The target was fatty acid-binding protein 2 from Papilio machaon.

Target sequence: MAFEGKVYVHDRDENFEGFVATLGLSEDNAQKLKNSKPNFKLEKNGDTYTTTTFSDKYNRVVTFKLNEEFDEAVVDGRNAKTTISLNGNTLTQVQKFDVGTVTTKREFFNDKMIVTINRTGWDGTATRYFKV

Starting binder sequence: GLEEMERMLLPLINGETDDYEEVHDKLEERGYDEDTIRGVMYIVFAIKTNDDELYERFRRPLREELMRRGRRRLFERLRRMLRRLRRRARRRR

All structures and binding outcomes described here came from computational prediction, and none was measured experimentally.

The first variant, M41Q, replaced a methionine in helix 3 of the binder that lay against target D56. The mutation was predicted to impair binding, and the starting sequence remained the working design. No reliable binding mode emerged for the variant. Glutamine is nearly as long as methionine but ends in a polar amide, so the position may have needed a nonpolar side chain, even beside an acidic residue.

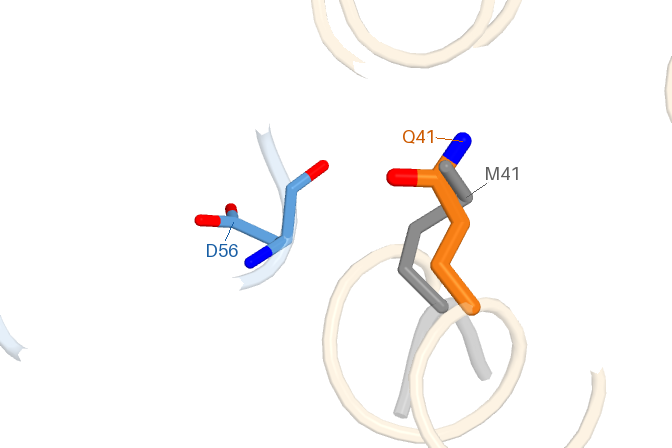
M41Q near target D56, with the old side chain in gray, the new one in orange and the target's residues in blue. These views use one predicted model apiece and draw its polar contacts as dashes; the text counts only contacts that most of the models share.

In helix 2 of the binder, Y20 rested against target K57 and was exchanged in Y20L. Predicted binding was much stronger, and this variant became the working design. Leucine kept the contact with K57 and also reached target Y58 and N59, suggesting that a compact hydrophobic group fitted this loop better than a large ring. The rest of the interface shifted too. Binder R57 gained a hydrogen bond to the backbone of target V7 and a contact with V132. Meanwhile, binder F45 separated from target N59, binder L54 left target F54, and binder D51 lost its salt bridge to target K41. Some of the benefit may therefore have come from a resettling of the whole binder.

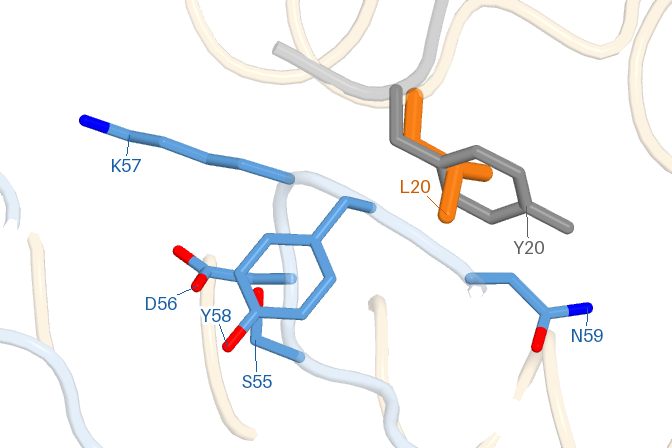
Y20L beside target residues S55 to N59.

Y32F removed the hydroxyl from a binder loop tyrosine that had no persistent contact with the target. The variant ranked worse and was set aside. Phenylalanine made no lasting contact either, so the interface did not explain the result, although an effect on the binder's own fold was possible.

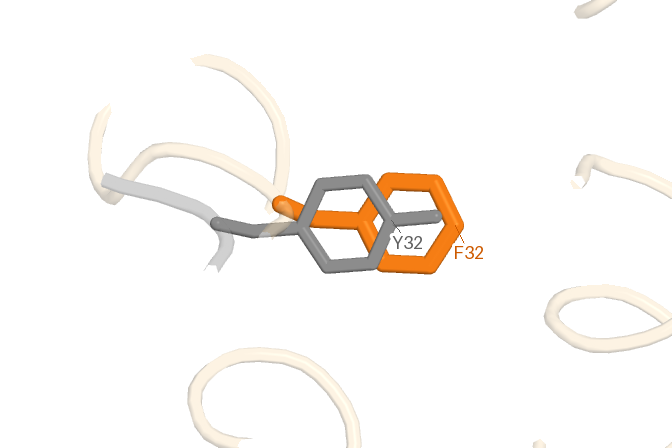
Y32F, with no target residue close enough to be drawn.

E21D shortened an acidic side chain in binder helix 2. The glutamate formed a salt bridge with target K32, leaned against target K57 and shared a backbone-to-backbone hydrogen bond with that same lysine. This mutation was expected to reduce affinity and was not retained. Aspartate preserved the salt bridge but lost both interactions with K57, while binder F45 regained contact with target N59. Charge alone was apparently insufficient, and the shorter reach of aspartate or its lower helix propensity may have been responsible.

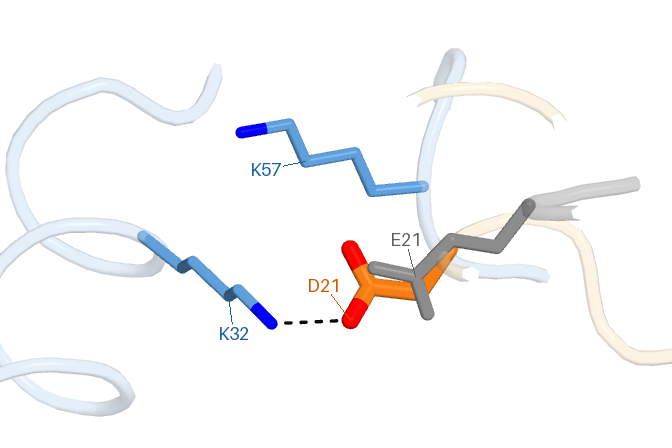
E21D with target K32 and K57.

Binder R57, in helix 4, hydrogen-bonded to the backbone of target V7 and K131 and lay alongside V132. Its replacement in R57F was predicted to diminish binding sharply, so the arginine stayed. The variant could not be placed on the target with confidence. Phenylalanine cannot donate side-chain hydrogen bonds, and it probably removed an anchor that depended on a long, flexible donor reaching exposed backbone carbonyls.

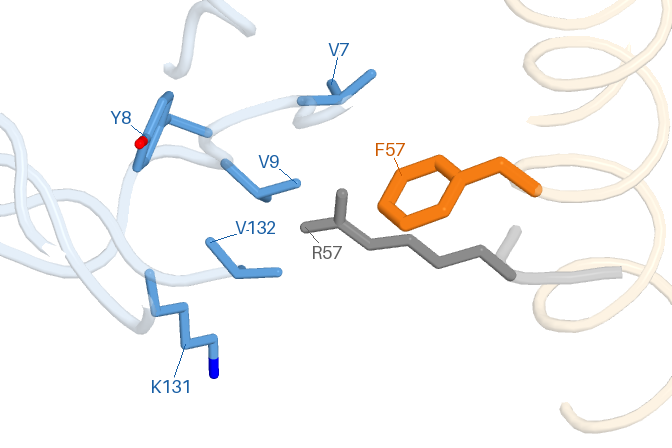
R57F with target V7, Y8, V9, K131 and V132.

Y42L altered a binder helix 3 tyrosine that touched target N39, S55 and D56 and hydrogen-bonded to the backbone of K37. It ranked far worse than the working design and was discarded. Leucine contacted target F54 and S55, giving up N39, D56 and the hydrogen bond, and binder R57 also lost its bond to target V7. The smaller, branched side chain seemed unable to span the surface covered by the ring, although this variant could not separate the loss of the ring from that of its hydroxyl.

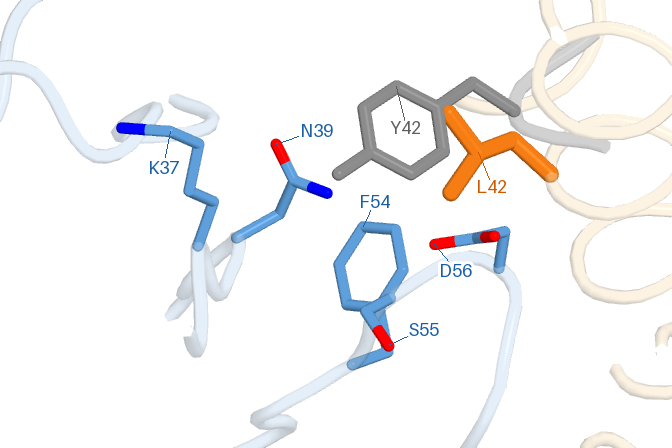
Y42L with target K37, N39, F54, S55 and D56.

Further along binder helix 3, F45 sat against target F54, and F45Y added a hydroxyl to its ring. The mutation was predicted to improve binding and joined Y20L in the working design. Tyrosine kept the same contact with F54 and formed no new steady interaction, leaving the gain without a direct explanation. One possibility was that the hydroxyl suited the polar surroundings while the ring preserved the aromatic pairing.

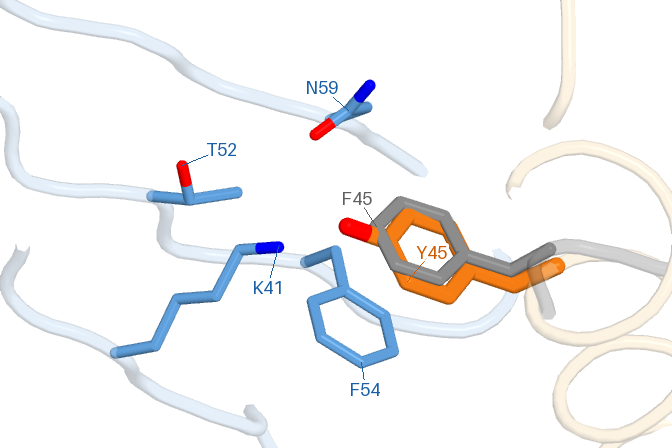
F45Y with target K41, T52, F54 and N59.

L20E introduced a negative charge where the binder's leucine now touched target K57 and Y58. Predicted binding was weaker, and leucine was kept. Glutamate still contacted both residues but formed no salt bridge with the lysine. This part of the target probably offered mainly the hydrocarbon stem of K57 and the ring of Y58, surfaces better matched by a nonpolar group than by a carboxylate.

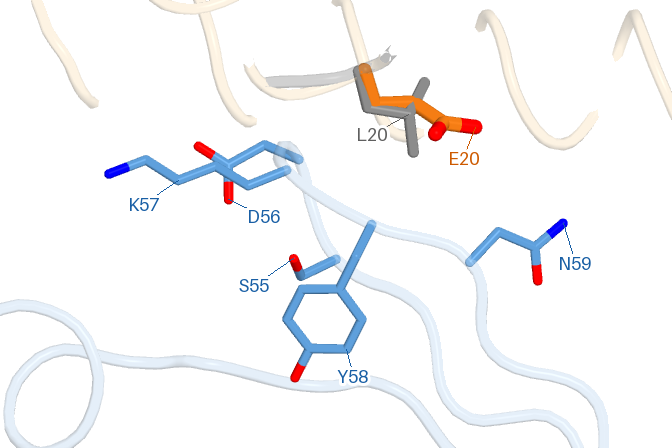
L20E beside target residues S55 to N59.

L20S put a small polar residue in place of the same leucine, the binder's contact with target K57 and Y58. A large drop in affinity was expected, and the working design did not change. Serine touched only K57. Since it fared worse than glutamate, which still reached Y58, the position appeared to need adequate bulk as well as hydrophobic character.

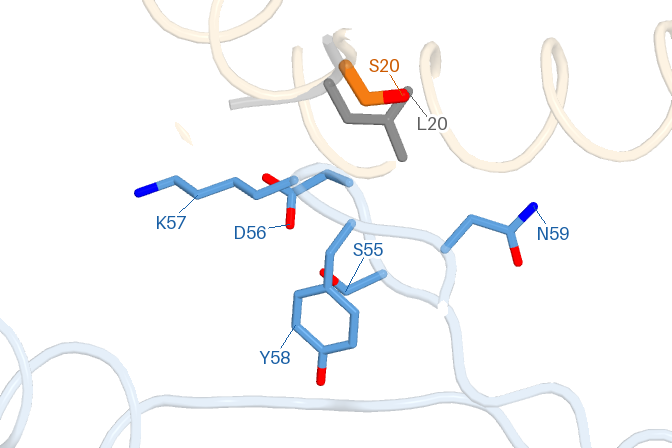
L20S beside target residues S55 to N59.

R38K exchanged one basic residue for another in binder helix 3, where the arginine lay across target K37 and D56. The mutation was predicted to impair binding severely and was dropped. Lysine retained D56 but lost K37, and a new hydrogen bond and contact between binder Y45 and target N59 did not compensate. With the charge unchanged, the likely difference was the longer reach and broad, flat guanidinium group of arginine.

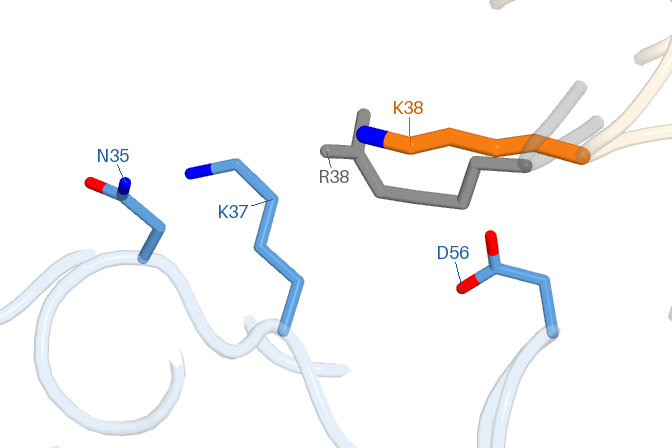
R38K with target N35, K37 and D56.

In Y45M, a flexible nonpolar chain replaced the binder ring that rested on target F54. This variant ranked much worse, and tyrosine remained in place. The prediction gave no trustworthy arrangement of the complex. Hydrophobicity alone was apparently not enough here, perhaps because methionine lacks the rigid face that an aromatic residue presents to F54.

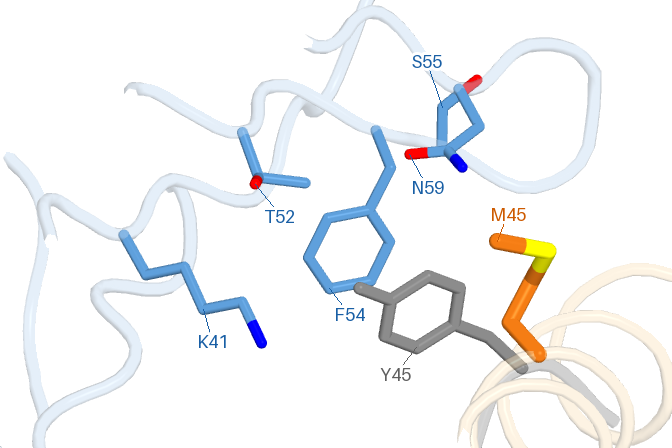
Y45M with target K41, T52, F54, S55 and N59.

M41N placed a short amide at the site where the binder's methionine met target D56. Predicted binding was far weaker, so the mutation was not carried forward. As with glutamine, no dependable binding mode was found. Both results were consistent with a need for a long, nonpolar side chain, whether to cover the target loop or to support neighboring binder residues, and asparagine offered neither property.

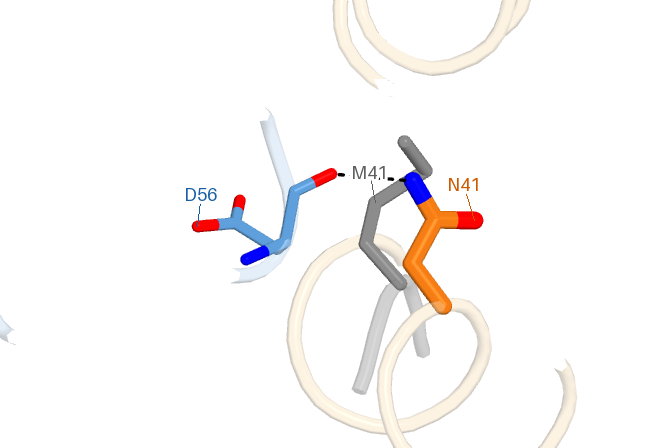
M41N near target D56.

E21I removed the charge from the binder glutamate that paired with target K32 and interacted with K57 through both its side chain and its backbone. Predicted binding was essentially unchanged, and the working design kept glutamate. Isoleucine lost the salt bridge and the backbone hydrogen bond but stayed in contact with K57. Aspartate had kept the salt bridge, lost K57 and ranked worse, so the comparison suggested that lying against K57 mattered more than pairing with K32.

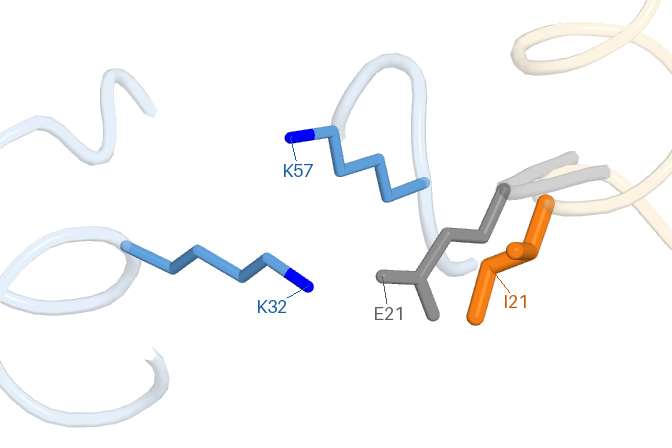
E21I with target K32 and K57.

Y45L substituted a branched aliphatic residue for the binder tyrosine facing target F54. It was expected to reduce affinity and was not adopted. Leucine contacted target F54 and N59, and its neighbors rearranged. Binder Y42 and L54 both gained contact with target F54, and the salt bridge between binder D51 and target K41 returned. However, binder Y42 lost target N39 and its hydrogen bond to K37, while binder L54 lost target V7. Leucine thus seemed a partial substitute for the ring, allowing a complex to form in a less favorable position.

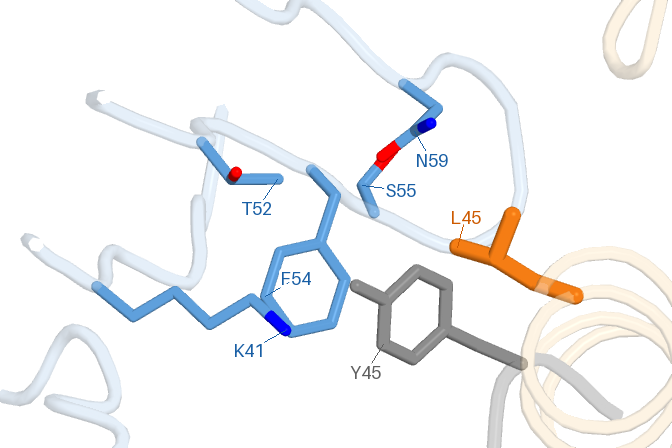
Y45L with target K41, T52, F54, S55 and N59.

L20Y restored the original binder residue, now alongside Y45, in place of the leucine that touched target K57 and Y58. The reversion was predicted to diminish binding, and leucine was again retained. Tyrosine contacted only K57, as it had at the start. Its disadvantage in both backgrounds supported the inference that shape mattered here, with a larger side chain not necessarily reaching more of the target.

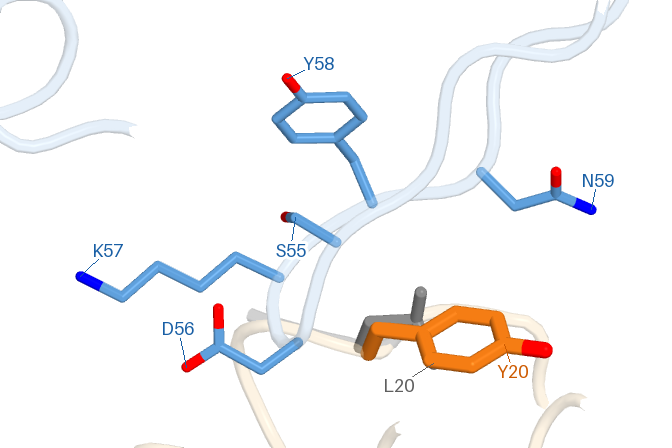
L20Y beside target residues S55 to N59.

Y45A cut the binder side chain that met target F54 down to a methyl group. The variant ranked far below the working design and was rejected. It yielded no credible placement on the target, probably because alanine left F54 largely uncovered. Together with the methionine and leucine variants, this pointed to an aromatic ring as the preferred partner for F54.

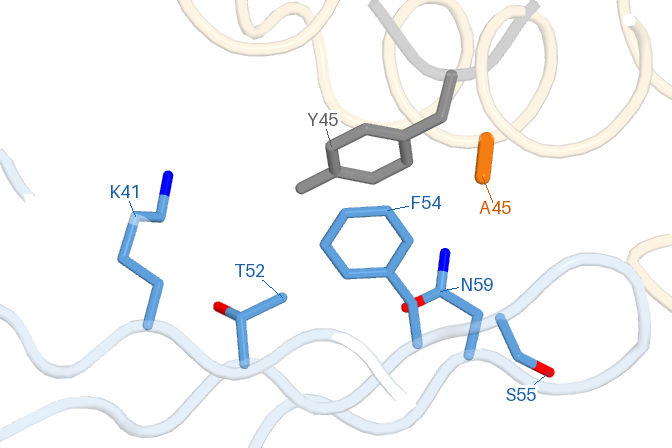
Y45A with target K41, T52, F54, S55 and N59.

Y42F removed the hydroxyl from the binder tyrosine that hydrogen-bonded to the backbone of target K37 and covered N39, S55 and D56. This mutation was expected to enhance affinity and was taken into the working design. Phenylalanine lost the hydrogen bond but kept the contacts with N39, S55 and D56. The poor result for leucine therefore more likely reflected the missing ring. The hydrogen bond may not have repaid the cost of stripping water from the hydroxyl, though the contacts alone did not establish this.

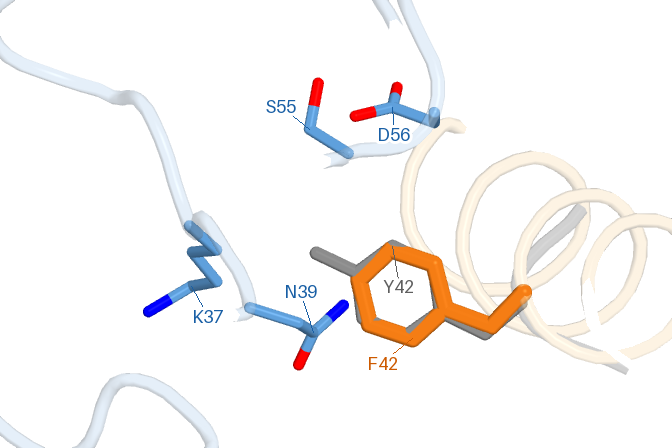
Y42F with target K37, N39, S55 and D56.

The best design overall was Y20L + Y42F + F45Y. It ranked far better than the starting binder, and its interface was predicted with confidence.

Final binder sequence: GLEEMERMLLPLINGETDDLEEVHDKLEERGYDEDTIRGVMFIVYAIKTNDDELYERFRRPLREELMRRGRRRLFERLRRMLRRLRRRARRRR

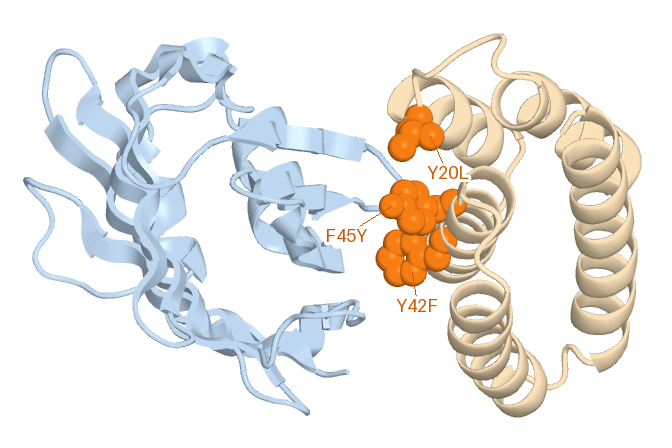
The whole final complex, with the target in pale blue, the binder in pale orange and the side chains that differ from the start as orange spheres.

Taken together, the predictions favored a binder that fitted closely around target residues F54 to Y58. In binder helix 2, they favored a medium-sized hydrophobic residue, leucine, at position 20 against target K57 and Y58. Position 21 appeared to need contact with K57, which either glutamate or isoleucine supplied. In helix 3, the preferred residues were arginine at 38 across target K37 and D56, methionine at 41 against D56, phenylalanine at 42 over N39, S55 and D56, and tyrosine at 45 against F54. In helix 4, arginine at 57 provided hydrogen bonds to the backbone of target V7 and K131. Binder H24 also hydrogen-bonded to target D56, binder L54 touched target V7, and binder F58 met target N39 and F54, but these positions were never varied.

The predictions disfavored nonaromatic residues at binder positions 42 and 45, amides at 41, lysine at 38, phenylalanine at 57, aspartate at 21, and small polar, acidic or bulky aromatic residues at 20. They also argued against removing the hydroxyl of binder Y32, despite its lack of steady target contact. Although much of this target surface was polar, side chains of the appropriate shape and reach were generally favored over those that merely offered a complementary charge or an additional hydrogen bond.